The starting design was a 122-residue nanobody directed at the divalent-cation tolerance protein CutA from core chlorophytes, and the modelling could not place it on that target with any confidence. All structures here, and every gain or loss described, were computed rather than measured.

Target sequence: MATAAAAAGSSGGGATDTGILVVYVTAPSADVAGSLAAALVDRQLAACVNILPGVTSVYSWKGKVEKDSEVLMMIKTQAHLLERLTAQVKALHPYDEPEVIALPVVGGSASYMAWLRDSTAAADRE

Starting nanobody: QVQLQESGGGLVQAGGSLRLSCAASGTLSGVFRSGWYRQAPGKERELVAGILDNGVLYYADSVKGRFTISRDNAKNTVYLQMNSLKPEDTAVYYCAVKMPSELNLTEYIEYWGQGTQVTVSS

A model of the two together, with the target as the first chain:
Amino acid sequence: MATAAAAAGSSGGGATDTGILVVYVTAPSADVAGSLAAALVDRQLAACVNILPGVTSVYSWKGKVEKDSEVLMMIKTQAHLLERLTAQVKALHPYDEPEVIALPVVGGSASYMAWLRDSTAAADRE
Amino acid sequence: QVQLQESGGGLVQAGGSLRLSCAASGTLSGVFRSGWYRQAPGKERELVAGILDNGVLYYADSVKGRFTISRDNAKNTVYLQMNSLKPEDTAVYYCAVKMPSELNLTEYIEYWGQGTQVTVSS
Repeated sequence: MATAAAAAGSSGGGATDTGILVVYVTAPSADVAGSLAAALVDRQLAACVNILPGVTSVYSWKGKVEKDSEVLMMIKTQAHLLERLTAQVKALHPYDEPEVIALPVVGGSASYMAWLRDSTAAADRE
Repeated sequence: QVQLQESGGGLVQAGGSLRLSCAASGTLSGVFRSGWYRQAPGKERELVAGILDNGVLYYADSVKGRFTISRDNAKNTVYLQMNSLKPEDTAVYYCAVKMPSELNLTEYIEYWGQGTQVTVSS
């Protein structure tokens, strides 16, 4: 009788809770973003940070439309680290109220997601 | 319990220079950020210049190329060299330091000086 190998760790596929987030943070320059990214990765609060240049931020402030040139940090981490990650960004960021927002990752390559979890494993210890 | 004392403010003509000093009562090693803020009458306080965690420098757009921040860890002092001053730079300037919390969290404690007045006349 041939048994279909029920491979443990067959994850990914439809839109499910992976326990992984993409967190967006804006920064005033690539140097500032690099400093934040290094701190987050070194402390294992993030597995990876992409720094995207060429962002124009448009928003209303005190009744006026403002435009700023910034960079965008795309941060990959586990969902349970979000509170600690947010606190660390606020501690290190030059802005008093930095933009920190998260999106759920609904799936991806299993090997990358496993690497992501391993890369943040030390932060799981209390 | 770090105390910060600013000095070096005063009245200066437009185009002139001032150097602000911020002496700390304790070590500035290991701080998350040391920097200078300013608050003009009727305006919100803004970060003007900072030395971030790994020594990366930040400057507000309004002061880039005119102001230089530095820190002397042996003297526990942060400096702000202000050149080519404009009337718009008139404000109370505050030294501030963010330090890691001793509670072993990703939290911080923020210390502030009393402020020093900078007035730039036209």

Residues are numbered sequentially along each chain, without an antibody numbering scheme, and changes always refer to the nanobody.

The first mutant was Phe32Tyr + Tyr58Phe, adding a hydroxyl in CDR1 and removing one in CDR2, where neither residue had a known partner. It ranked worse than the start. Its placement remained uncertain, so no contact could explain why.

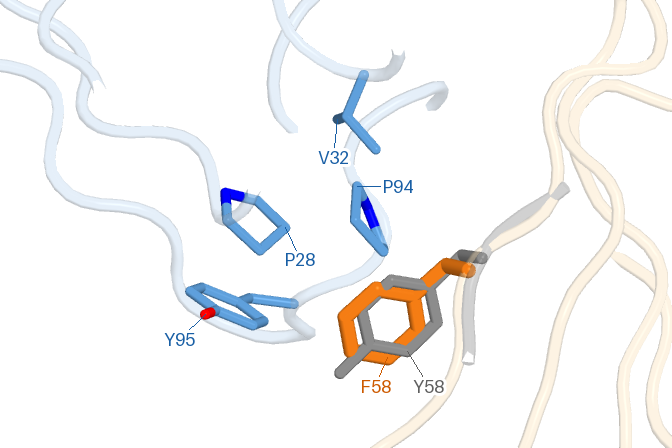
Tyr58Phe near target Pro28, Val32, Pro94 and Tyr95, with the old side chain gray, the new one orange and target residues blue. Throughout, dashed lines are the polar contacts of just the one model drawn; some don't hold up in repeat predictions, and the text doesn't count them.

Arg33Asn + Lys98Ile removed positive charges from CDR1 and CDR3, again with no established contacts. This was predicted to weaken binding, and the nanobody still found no definite site.

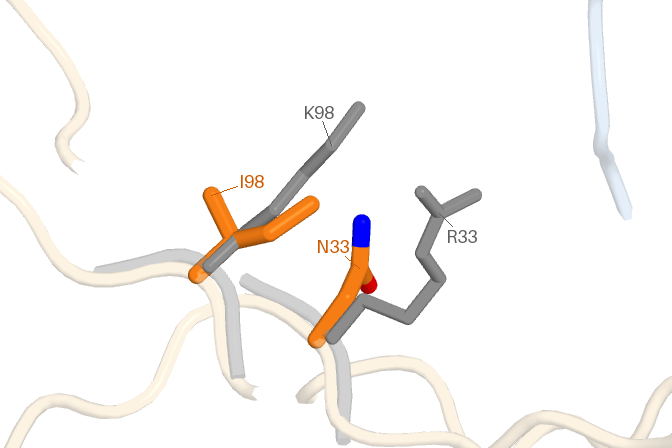
Arg33Asn + Lys98Ile, with the old binder laid onto the new pose and no target residue close enough to draw.

Leu52Phe + Asp53Gln enlarged neighbouring CDR2 residues whose partners were equally unknown. The mutant was inferior by the score and offered no trustworthy interface to interpret.

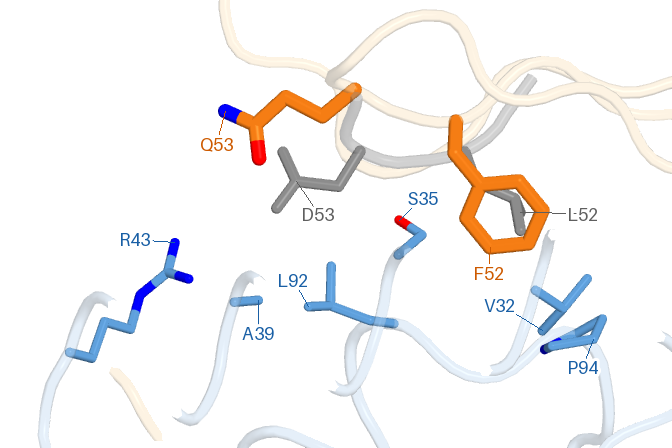
Leu52Phe + Asp53Gln near target Val32, Ser35, Ala39, Arg43, Leu92 and Pro94.

Arg33Met + Tyr58Leu put flexible hydrophobic side chains at two unplaced positions. The result was expected to be a weaker binder, its orientation unresolved, and the start remained the working design.

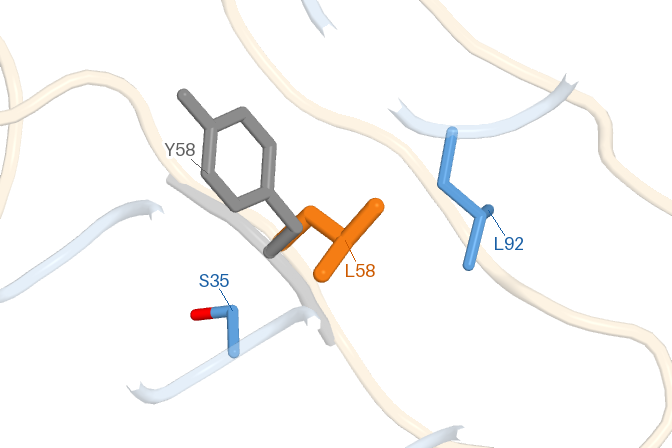
Tyr58Leu near target Ser35 and Leu92, with the old binder laid onto the new pose.

Thr106Ser + Tyr108Val trimmed two CDR3 residues that had no assigned contacts. The pair was predicted to be beneficial and became the working design. A definite binding mode emerged, with Ser106 against target Glu83 and Val108 against target Ala91. Smaller side chains may have let the loop approach this helix, although neither change was tested alone.

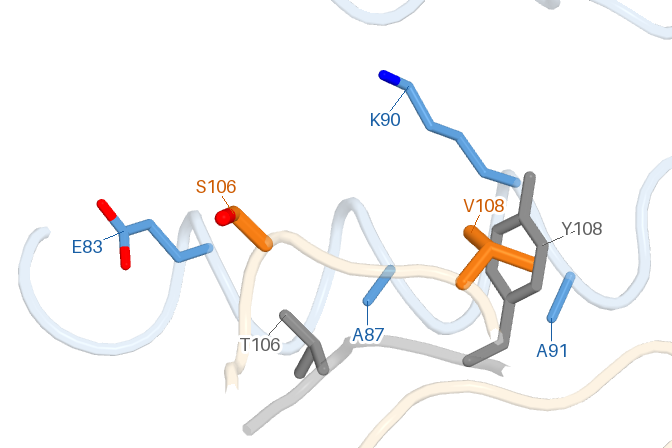
Thr106Ser + Tyr108Val near target Glu83, Ala87, Lys90 and Ala91, with the old binder laid onto the new pose.

Next came Val31Asp + Lys98Arg. In CDR1, Val31 rested on target Leu92, while Lys98 lay against target Ala91 and formed a salt bridge with target Asp96. The changes were predicted to strengthen binding and were kept. The nanobody's Asp31 still touched Leu92, but added a salt bridge to target Arg43 and a hydrogen bond to target Gln88. Arg98 retained the lysine's partners and hydrogen-bonded to the backbone of target Lys90, as suits a guanidinium group with several donors.

Elsewhere, Arg33 bonded to the backbone of target Pro94, framework Glu44 paired with target Lys62, and Asp53 met target Leu92, while Pro100 left target Gln88. The richer polar network probably accounted for the gain.

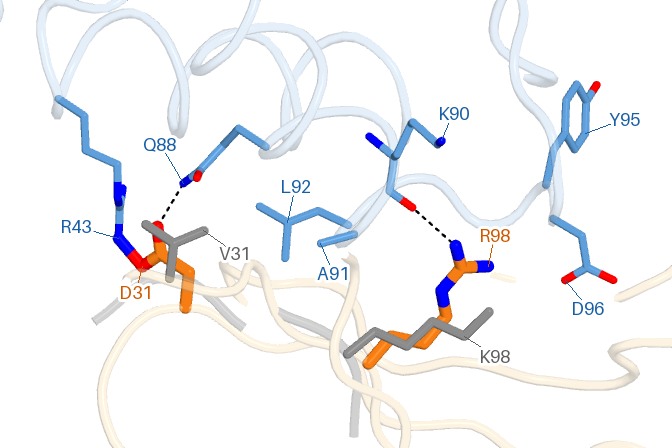
Lys98Arg + Val31Asp among target Arg43, Gln88, Lys90, Ala91, Leu92, Tyr95 and Asp96.

Phe32Glu + Glu107Lys altered a CDR1 ring that only grazed target Leu92 and a CDR3 residue with no persistent partner. This mutant ranked far worse and could no longer be placed reliably. Such sparse original contacts did not explain the loss; loop shape or charge balance may have suffered.

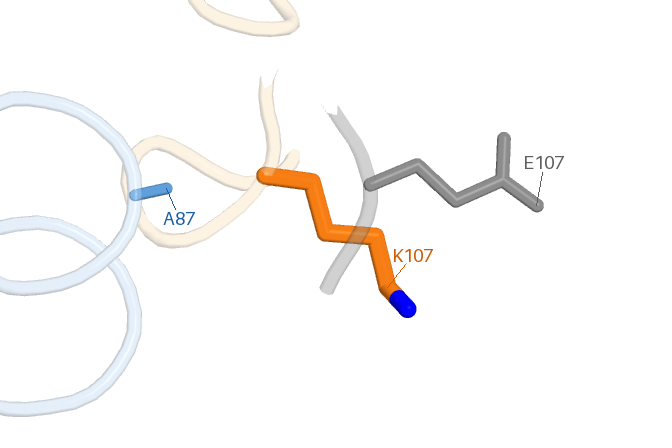
Glu107Lys near target Ala87, with the mutant laid onto the earlier design's pose.

In Tyr58Phe + Pro100Leu, the outgoing tyrosine lay on target Pro28 and Pro94, and the CDR3 proline on target Ala91. The mutant was superior by the score and took over as the working design. Phe58 now sat on target Val32 and Pro94, and Leu100 spread across target Ala87, Gln88 and Ala91. CDR2 also rearranged: Leu52 exchanged target Val32, Ser35 and Pro94 for Leu92, and Val56 picked up target Val32.

Better nonpolar packing seemed the likely reason, since alanines leave room on a helix for a leucine to settle. Tyr58Phe had also been part of the lower-ranked first mutant, so its own contribution was uncertain.

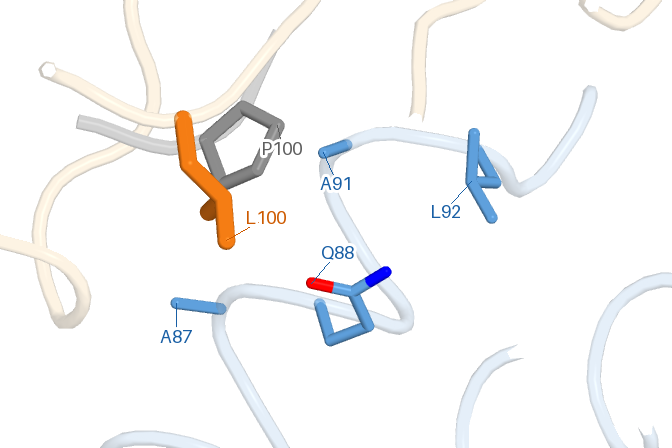
Pro100Leu beside target Ala87, Gln88, Ala91 and Leu92.

Phe32Asn + Val56Arg replaced the ring at the edge of target Leu92 and a CDR2 valine packed against the target's Asp31 and Val32. It was expected to be a much weaker binder, and no dependable orientation survived. Arginine may have been too long for the valine's place, but losing the ring could equally have been responsible.

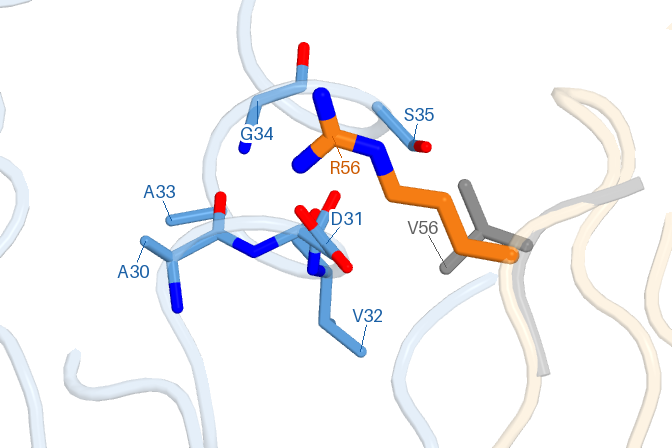
Val56Arg beside the target stretch from Ala30 to Ser35, with the mutant laid onto the earlier design's pose.

Phe32His + Leu100Gly changed that same ring and the leucine covering target Ala87, Gln88 and Ala91. The combination was predicted to be deleterious, though the nanobody stayed docked. His32 brushed target Leu92 as before, but Gly100 scarcely reached Ala91, and the nanobody's Asp31 lost its packing on target Gln88. New contacts from Arg33 to target His93 and from Leu105 to target Arg84 apparently could not make up for the uncovered helix.

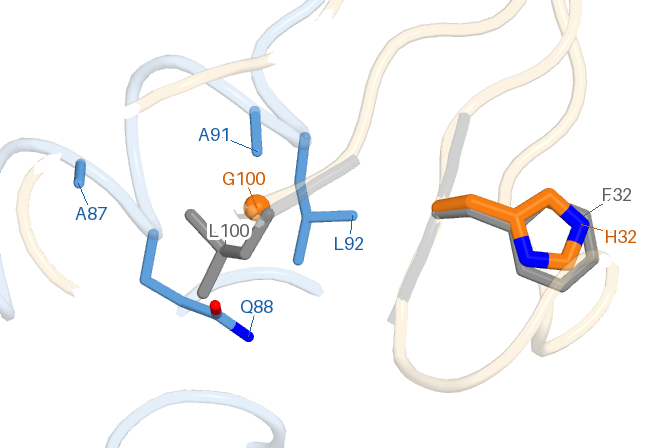
Leu100Gly + Phe32His beside target Ala87, Gln88, Ala91 and Leu92.

Asp31Ile + Arg98Val made two charged residues hydrophobic. The aspartate had engaged target Arg43, Gln88 and Leu92, and the arginine target Ala91, Asp96 and the backbone of Lys90 and Tyr95. Binding was predicted to weaken sharply, and the placement became uncertain. Neither new side chain could form a salt bridge or hydrogen bond, which plausibly left the nanobody without its anchors.

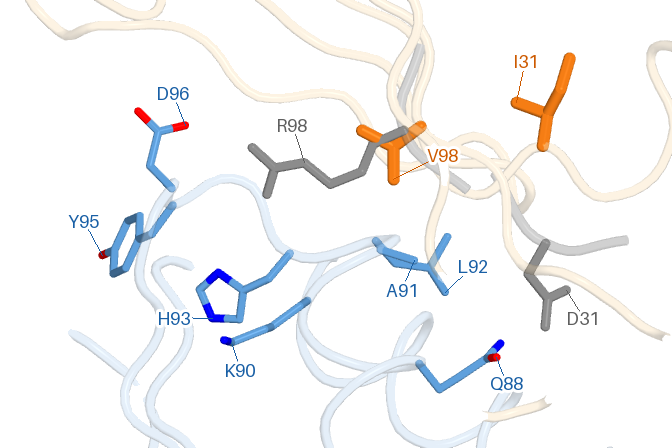
Arg98Val + Asp31Ile near target Gln88, Lys90 to His93, Tyr95 and Asp96, with the mutant laid onto the earlier design's pose.

Phe32Tyr + Ser106His enlarged the residues skimming target Leu92 and resting on target Glu83, respectively. It ranked worse than the working design. Tyr32 kept the same marginal contact, and His106 reached target Arg84 as well as Glu83. The contacts gave no clear reason, but touching more of the target was evidently not enough.

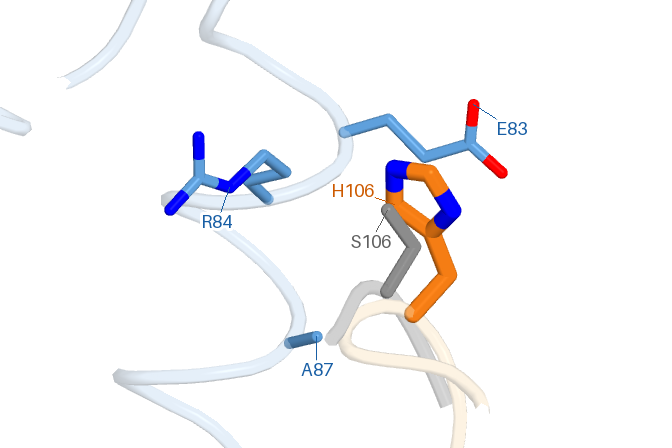
Ser106His beside target Glu83, Arg84 and Ala87.

Leu100Pro + Val108Ile restored the original proline and lengthened the valine. Both outgoing residues sat on target Ala87 and Ala91, with the leucine also on Gln88 and the valine on Lys90. The mutant was far inferior by the score. Ile108 kept the valine's partners, but Pro100 missed target Ala87. Phe58 also left target Val32 and Arg98 lost its bond to the backbone of target Tyr95, while Leu105 gained target Arg84. A stiffer loop or extra bulk may have shifted the whole interface.

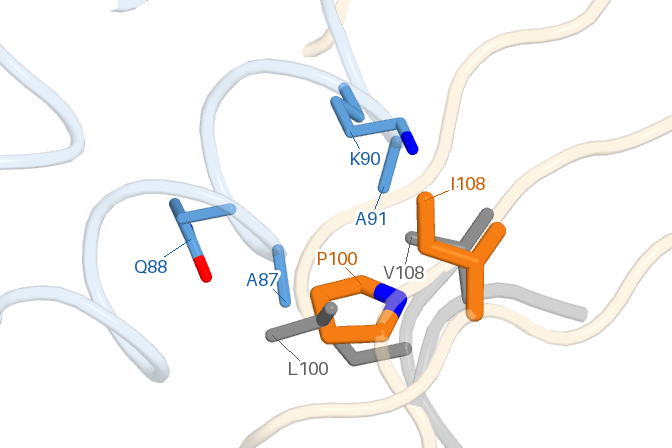
Val108Ile + Leu100Pro beside target Ala87, Gln88, Lys90 and Ala91.

With Phe32Leu + Ser106Gly, the ring near target Leu92 became aliphatic and the side chain against target Glu83 was removed. This was predicted to be strongly deleterious, and the binding mode was no longer well defined. Glycine may have loosened CDR3, or leucine may have supported CDR1 poorly.

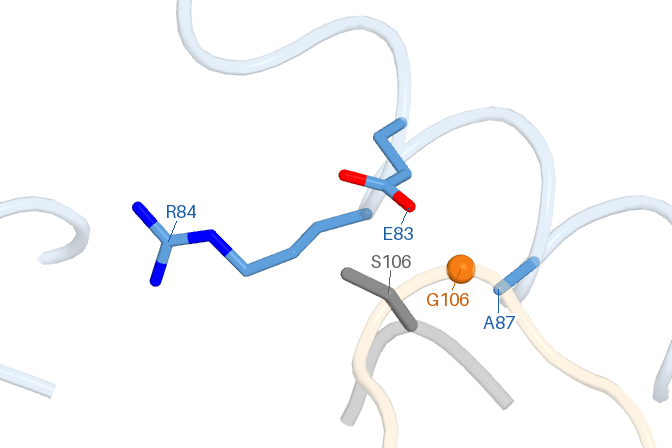
Ser106Gly beside target Glu83, Arg84 and Ala87.

Asp31Glu + Phe32Leu lengthened the acid that held target Arg43 and Gln88, and again replaced the ring bordering target Leu92. The mutant ranked far worse, with no credible docking. Glutamate's extra reach might have spoiled the geometry. However, every non-aromatic replacement of Phe32 had coincided with loss of the pose, whereas histidine and tyrosine had preserved it in docked designs. That suggested a structural role for the ring, though it was never changed alone.

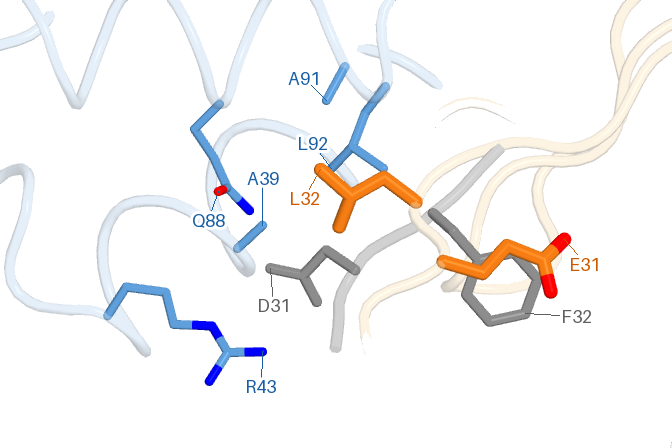
Asp31Glu + Phe32Leu near target Ala39, Arg43, Gln88, Ala91 and Leu92, with the mutant laid onto the earlier design's pose.

Asn54Asp + Leu103Asp introduced acids at a CDR2 residue hydrogen-bonded to target Ser35 and a CDR3 residue with no lasting target contact. It was expected to be a stronger binder and was adopted. Asp54 kept the bond to Ser35, and Asp103 remained free of the target. The contacts did not account for the gain, although a carboxylate may accept the serine's hydrogen bond more effectively.

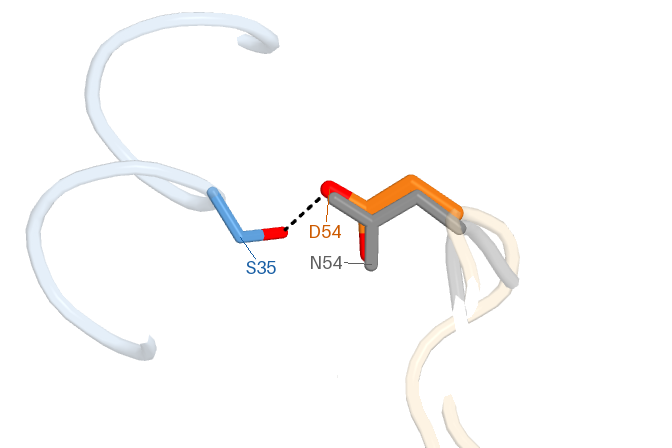
Asn54Asp beside target Ser35.

That mutant was the best design overall, ranking far better than the start and having a confidently predicted interface. It carried Val31Asp + Asn54Asp + Tyr58Phe + Lys98Arg + Pro100Leu + Leu103Asp + Thr106Ser + Tyr108Val.

Final nanobody: QVQLQESGGGLVQAGGSLRLSCAASGTLSGDFRSGWYRQAPGKERELVAGILDDGVLFYADSVKGRFTISRDNAKNTVYLQMNSLKPEDTAVYYCAVRMLSEDNLSEVIEYWGQGTQVTVSS

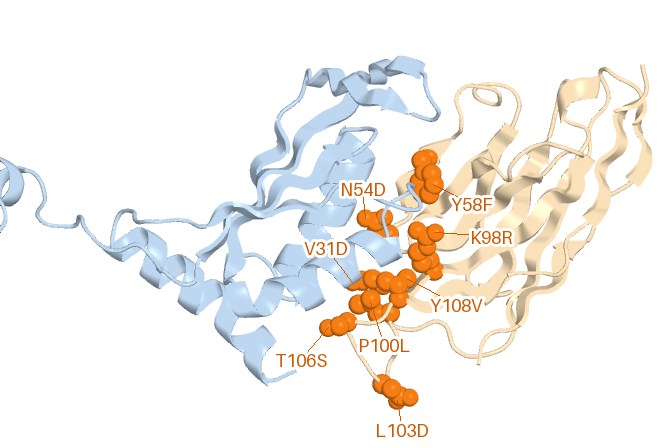
The whole final complex, with the target pale blue, the binder pale orange and side chains that differ from the start as orange spheres.

On this target, the predictions favored nonpolar packing flanked by well-matched charges. The target helix bearing Ala87 and Ala91 suited a leucine at nanobody position 100 and a compact valine at 108, with a small serine at 106 against target Glu83. In CDR2, hydrophobic Leu52, Val56 and Phe58 covered target Leu92, Val32 and Pro94, and an aspartate at 54 bonded to target Ser35.

Around that core, the models favored aspartate at 31 for target Arg43 and Gln88, and arginine at 98 for target Asp96 and the nearby backbone. Arg33 bonded to the backbone of target His93 and Pro94, and Glu44 paired with target Lys62. The nanobody's Glu110 remained close to the like-charged target Asp96, a possible repulsion that went untested.

Because changes always came in pairs, the cautions apply to single positions only by inference. The predictions argued against losing the charges at 31 and 98, placing arginine at 56, using glycine or proline at 100, departing from serine at 106 or valine at 108, and replacing Phe32, however little of the target it touched.